Q: A helix of ExiS, a protein from Metamycoplasma, presents a tyrosine amid other aromatic side chains, with charged residues around them. That site is the target for an 87-residue minibinder.

Target sequence: MPTWKELKINIKSLLHKNNPKTFKIWKSKFQDIFLSRLKHWMKKENIDFKLISKYYEVLFYWSFINYRREMQLKEFLKSKGFLVSFSNLKLDAIFKVDLIAIKENQKLYVQLKNRFVNFSISDRKKLIHFANIRNSIPLLVTKQKNTYSFWNLISEEEFNF

Starting binder sequence: MLTEKEIKERDARSEEKTEEIGDEMGFNDEQKADLDFIGFSFLFLVRDRGFTIEQAYEYVMERSDYFSHLTDEQIKEAIEKIKKLLN

In silico complex, binder last:
Amino acid sequence: MPTWKELKINIKSLLHKNNPKTFKIWKSKFQDIFLSRLKHWMKKENIDFKLISKYYEVLFYWSFINYRREMQLKEFLKSKGFLVSFSNLKLDAIFKVDLIAIKENQKLYVQLKNRFVNFSISDRKKLIHFANIRNSIPLLVTKQKNTYSFWNLISEEEFNF
Amino acid sequence: MLTEKEIKERDARSEEKTEEIGDEMGFNDEQKADLDFIGFSFLFLVRDRGFTIEQAYEYVMERSDYFSHLTDEQIKEAIEKIKKLLN
């Protein structure tokens, strides 16, 4: 997969800056420029254009889904009284932190997955280690429709608000 | 092989038909936004990613948590109507 630097467009930054509410809005504003940059990179790297839909799925389509899921979780945690921020590149890449949530005497380091099994044992250990040395709670969060499941990876039990 | 113009026109027609499906099902704006994304996802997977209808259906249903304004039954019914656009 190309980096955002290699594409000369940062999809994650555009999602955060523009906060598109629907895929239709996201597509209407950014699809054409994204495809132009993707095609240029694929030509430069001699990559078969038959693969364009696979790159589109991962880089444009899934980036939107993940952003919206993270934004929805952020709003949910804010509704529970937390101050919530998105993680940064280093925390995400090294320690697998999507969101940071803080309320009085609690600090949560949150990873959001569509399914529990999609968060590898290796990545769970990274998140657990990071949160443990900061006396904080590592949460693995999944969502089924309008219901979240919050799993505390250290205590190995459901986290309750 | 379809040109870029023909692909854009095909996709625009599919979006229009998906909007009509939303009207038929009595969907509000939030439900129509979910439906638009379901329609895009299903058709994209079959047309461009080479999925079978069954594979595209399963893919969408496995990710139904994203479509928070529609029930699983509504999503299934919508896909039945959307797959007719492949003809």

How do the two meet?

A: The binder's second helix lies across that tyrosine, the target's Tyr61, and its neighbours Phe23 and Tyr56. The first helix forms salt bridges nearby, and the third reaches the target's Trp62. Every structure and binding outcome here is a computed prediction, not a measurement.

Q: The start is our working design. Is the first step, Phe40Leu with Ser64Phe, an improvement?

A: No, it is predicted to be much worse. In helix 2, the binder's Phe40 rests against the target's Phe23, Tyr56 and Tyr61, and leucine loses Tyr56. In helix 3, Ser64 grazes the target's Lys145, while phenylalanine finds no steady partner. The binder shifts, gaining contacts through helix 1 but leaving the target's Ser53. This step cannot separate the two replacements.

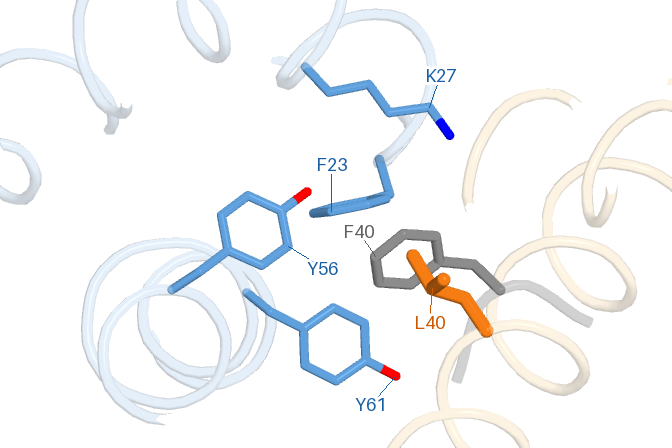
Phe40Leu, with the old side chain gray, the new one orange, and the target's Phe23, Lys27, Tyr56 and Tyr61 blue. Here and below, any dashes link polar atoms that lie close in one sampled model; the text counts only contacts that most of the models share.

Q: If Glu15Gln were the only difference from the working design, would binding remain the same?

A: No, predicted binding drops sharply. Glu15, in the binder's first helix, forms a salt bridge with the target's Lys27. Glutamine has a similar size but no charge, and the variant cannot be placed reliably on the target. This particular design seems to depend on the charge pair.

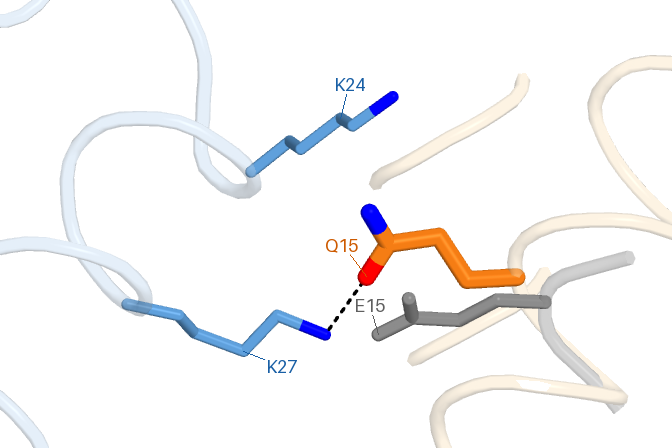
Glu15Gln beside the target's Lys24 and Lys27.

Q: How does binding shift, if at all, with Phe37Trp?

A: It shifts far downward in the prediction. The binder's Phe37, in helix 2, nestles among the target's Phe23, Tyr61, Phe64 and Ile65. Tryptophan keeps only Tyr61 and Ile65, and contacts elsewhere with the target's Arg68, Arg69 and Lys145 disappear. The double ring is probably too bulky for this space.

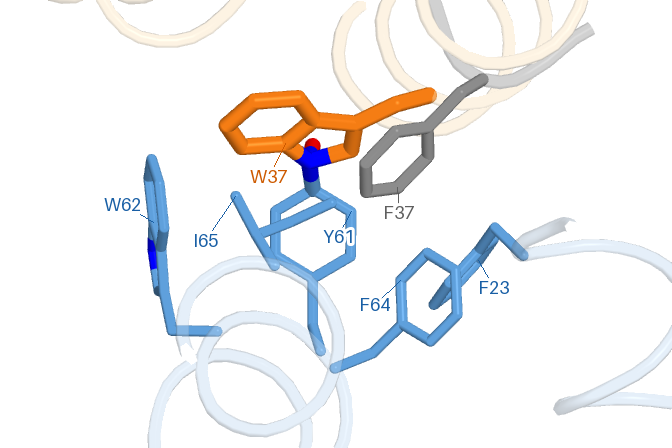
Phe37Trp among the target's Phe23, Tyr61, Trp62, Phe64 and Ile65.

Q: Would you expect Phe40Lys to improve, impair or maintain binding?

A: It likely impairs it severely. The binder gives up the ring that meets the target's Phe23, Tyr56 and Tyr61, and no dependable arrangement emerges. Burying lysine's charge among those rings is probably costly.

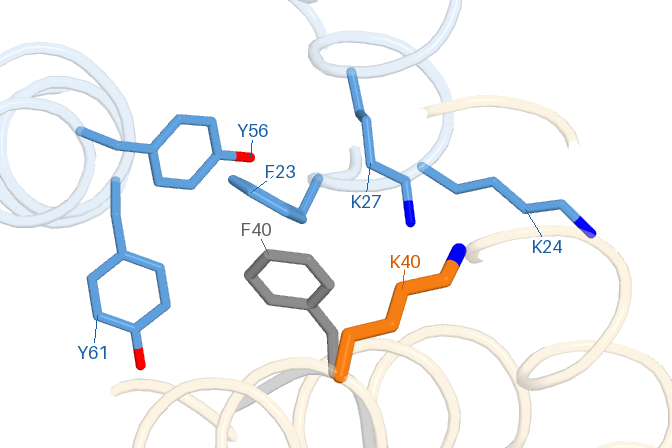
Phe40Lys, overlaid on the earlier design's pose, near the target's Phe23, Tyr56 and Tyr61.

Q: Is Arg49Thr with Tyr59Trp an improvement?

A: No, it is a large predicted setback, with no clear binding position. Arg49, in the binder's second helix, lies against the target's Ser53 and Lys54 and forms a salt bridge with Glu57. Tyr59, in the third, hydrogen-bonds to the target's Glu57 and Trp62. Threonine lacks the charge and tryptophan the hydroxyl, so either loss could matter.

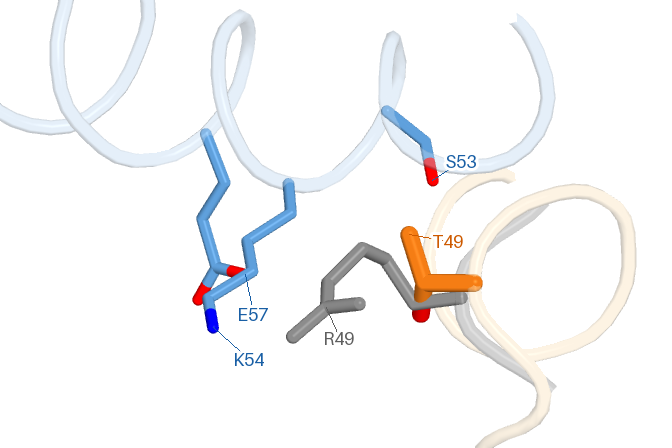
Arg49Thr, overlaid on the earlier design's pose, near the target's Ser53, Lys54 and Glu57.

Q: With only Ser41Ala and Arg49Lys changed, would binding stay the same?

A: No, it is expected to fall steeply, and the binder's placement becomes uncertain. Alanine removes the hydroxyl through which Ser41, in helix 2, hydrogen-bonds to the target's Tyr61. Lysine keeps a positive charge for the target's Glu57 but lacks arginine's reach and broad, flat tip. How much each replacement costs is unresolved.

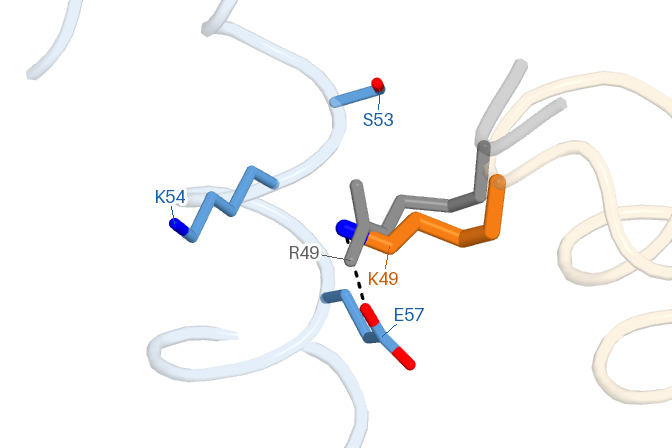
Arg49Lys beside the target's Ser53, Lys54 and Glu57.

Q: Can you tell me whether binding shifts with Asp36Glu and Phe40Tyr?

A: Computed binding shifts strongly downward, without a convincing complex. Asp36, in helix 2, touches the target's Lys24, and glutamate lengthens that side chain. Tyrosine adds a hydroxyl where the binder's Phe40 meets the target's aromatic rings. Crowding or a buried polar group could be responsible, but neither change is isolated.

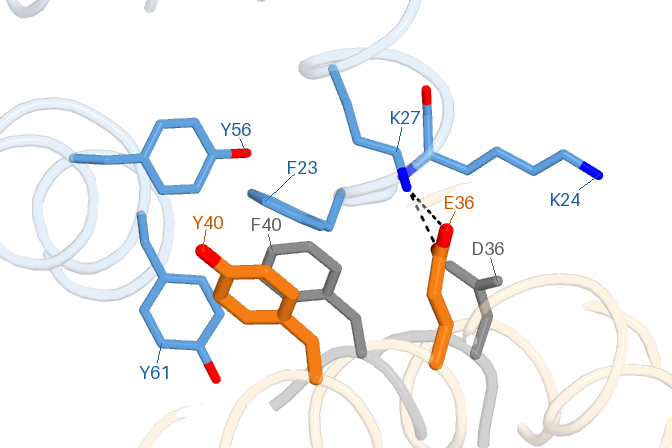
Phe40Tyr and Asp36Glu with the target's Phe23, Lys24, Lys27, Tyr56 and Tyr61.

Q: What is your estimate for Phe40Leu alone: does it improve, impair or maintain binding?

A: It likely impairs it greatly, even with the binder's Ser64 intact, and the variant has no trustworthy fit. Leucine is hydrophobic too, so the target's Phe23, Tyr56 and Tyr61 appear to need the size and flat face of phenylalanine.

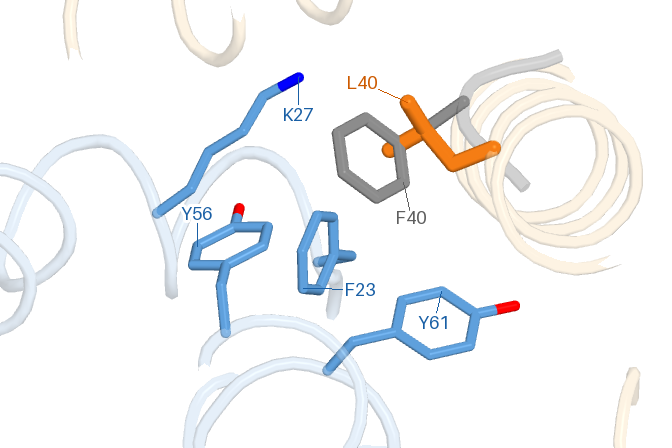
Phe40Leu facing the target's Phe23, Lys27, Tyr56 and Tyr61.

Q: Does Ser41Leu improve on the working design?

A: Yes, it is a predicted improvement, and it enters the working design. Serine touches and hydrogen-bonds to the target's Tyr61, whereas leucine lies against both Tyr61 and Trp62. Covering those rings plausibly outweighs the lost bond.

Elsewhere, the binder's Asp36 gains a hydrogen bond to the backbone of the target's Lys24, and the backbone of its Phe37 bonds to the target's Tyr61. The binder's Tyr66 trades the target's Arg68 for Trp62, while its Tyr59 and Asp65 lose their hydrogen bond and salt bridge to the target's Trp62 and Arg69, respectively.

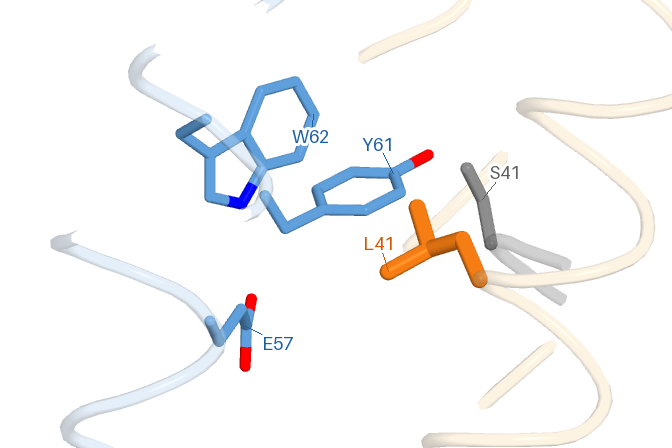
Ser41Leu beside the target's Glu57, Tyr61 and Trp62.

Q: If Asp36Pro were the only change to this new working design, would binding hold steady?

A: No, modelled binding decreases greatly, and the binder finds no definite position. Proline cannot make aspartate's hydrogen bond to the backbone of the target's Lys24. It also lacks the amide hydrogen that helices rely on, so it may distort helix 2.

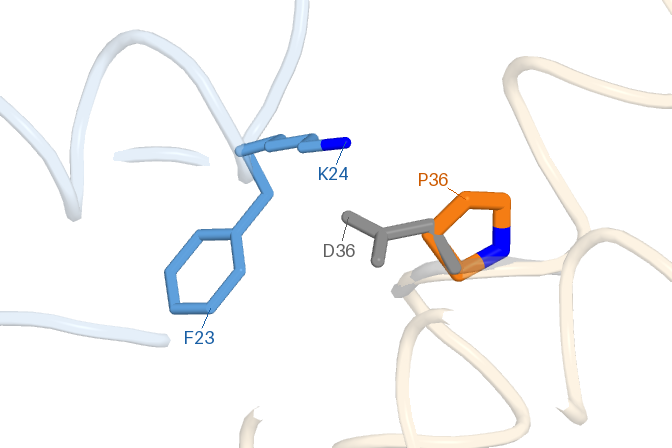
Asp36Pro near the target's Phe23 and Lys24.

Q: Which way, if any, does binding move with Glu15Gln and Phe44Lys?

A: It is predicted to move downward. The binder's Gln15 still touches the target's Lys24 but loses the salt bridge to Lys27. In helix 2, Phe44 covers the target's Ser53, Tyr56 and Glu57, while lysine retains only Tyr56. Hydrogen bonds from the binder's Asp36 and Asp48 also go. Reduced packing may contribute, though both replacements alter charge as well.

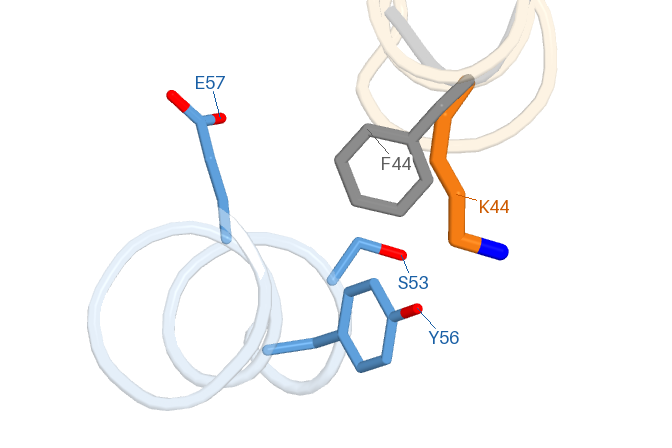
Phe44Lys against the target's Ser53, Tyr56 and Glu57.

Q: Would Leu41Ile with Ser64Trp improve, impair or maintain binding?

A: The pair likely impairs it badly, leaving the complex ill defined. Isoleucine branches nearer the backbone than leucine and may fit the target's Tyr61 and Trp62 less well. The binder's Ser64 now makes a backbone hydrogen bond to the target's Lys145, which a bulky tryptophan could disturb. Either might explain the result.

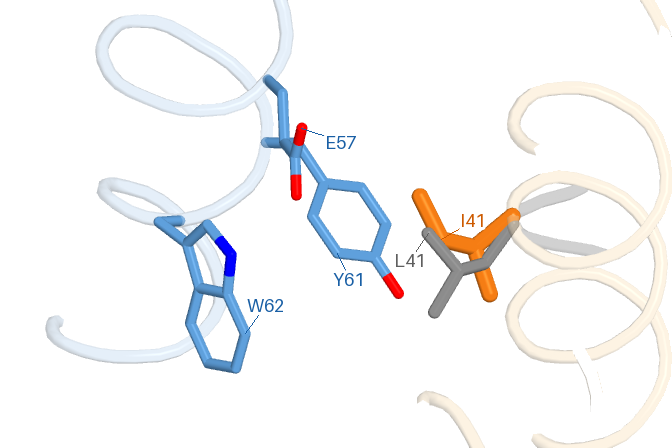
Leu41Ile beside the target's Glu57, Tyr61 and Trp62.

Q: Is Leu70Lys an improvement?

A: No, it is predicted to be far worse, with no reliable docking position. Leu70, in a binder loop, hydrogen-bonds to the target's Lys145 through its backbone. Lysine could do that too, so the contact alone does not explain the loss. Charge repulsion or an altered loop shape might.

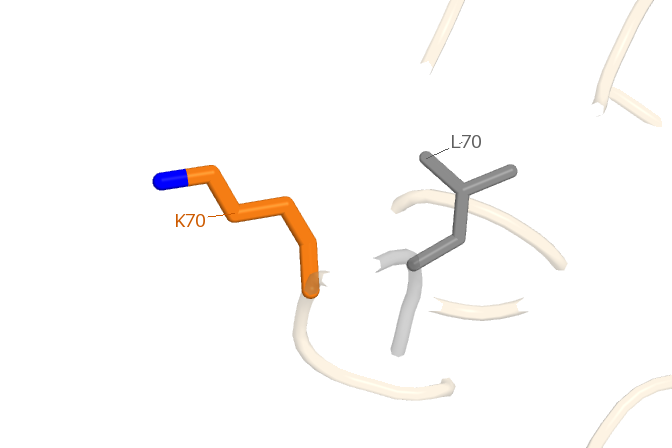
Leu70Lys, overlaid on the earlier design's pose, with no target residue near enough to draw.

Q: If Glu15Gln and Phe37Gln were the only differences, would binding be unchanged?

A: No, predicted binding increases, and both replacements join the working design. The binder's Gln15 stays against the target's Lys24 and exchanges the salt bridge with Lys27 for a hydrogen bond. Its Gln37 still touches the target's Phe23 and Ile65 and keeps the backbone bond to Tyr61, but gives up packing against Tyr61 and Phe64. The binder's Phe40 also loses touch with the target's Lys27.

These contacts do not readily explain the gain, and neither replacement can take the credit alone. Glu15Gln by itself harms the starting design, so its effect may depend on the surrounding sequence.

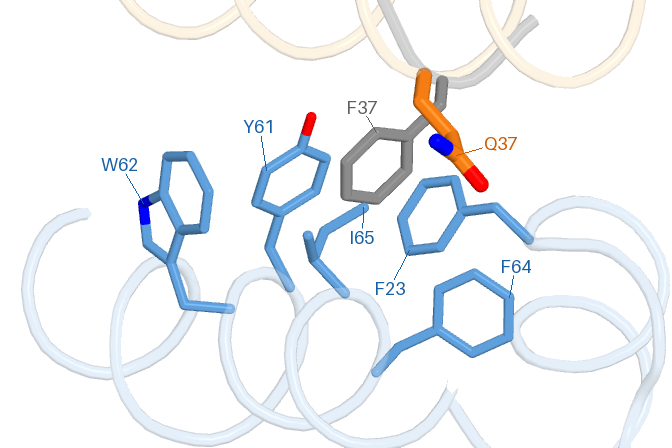
Phe37Gln among the target's Phe23, Tyr61, Trp62, Phe64 and Ile65.

Q: How does binding shift, if at all, with Phe67Leu?

A: It doesn't shift appreciably in the prediction, so the working design keeps Phe67. That loop residue only brushes the target's Tyr61, Ile65 and Lys145. Leucine settles against the target's Tyr61, Trp62 and Ile65 and makes a backbone hydrogen bond to Arg69. However, the binder's Leu41 loses the target's Trp62, and its Ser68 loses Lys145, so gains and losses may cancel.

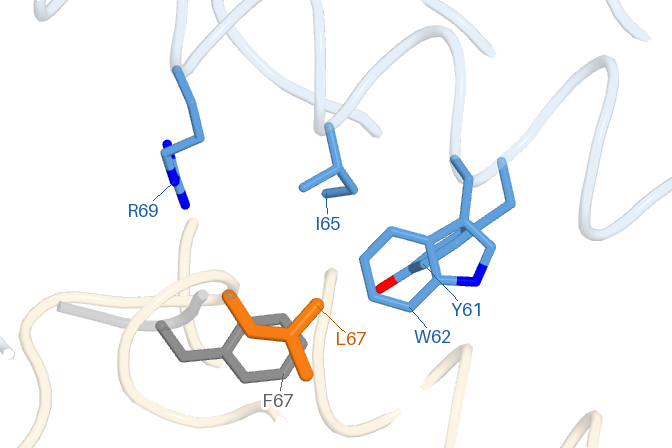
Phe67Leu near the target's Tyr61, Trp62, Ile65 and Arg69.

Q: Which design comes out best overall?

A: The one carrying Glu15Gln, Phe37Gln and Ser41Leu. Its predicted binding is far better than that of the start, and its interface is modelled with confidence.

Final binder sequence: MLTEKEIKERDARSQEKTEEIGDEMGFNDEQKADLDQIGFLFLFLVRDRGFTIEQAYEYVMERSDYFSHLTDEQIKEAIEKIKKLLN

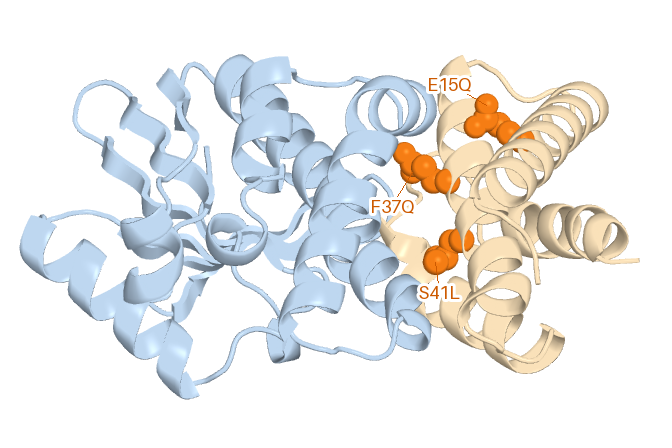
The whole final complex, with the target pale blue, the binder pale orange and the side chains that differ from the start as orange spheres.

Q: What does this target want from a binder?

A: The predictions favor a helix that lays closely fitted hydrophobic side chains over the target's aromatic patch. That means phenylalanine at binder position 40 for the target's Phe23, Tyr56 and Tyr61, leucine at 41 for its Tyr61 and Trp62, and probably phenylalanine at 44. Glutamines at binder positions 15 and 37 are favored together when Leu41 is present.

Around that core, the best design keeps Arg49 and Tyr59 facing the target's Glu57, though the evidence for them comes from paired replacements. Its Tyr66 lies against the target's Trp62 and Ile65, and its Glu4, Lys8 and Asp72 pair with the target's Lys39, Asp32 and Lys145, but no step tests those positions.

In the binder, the predictions argue against leucine or lysine at 40, tryptophan at 37, proline at 36, lysine at 70, and Glu15Gln alone in the starting sequence.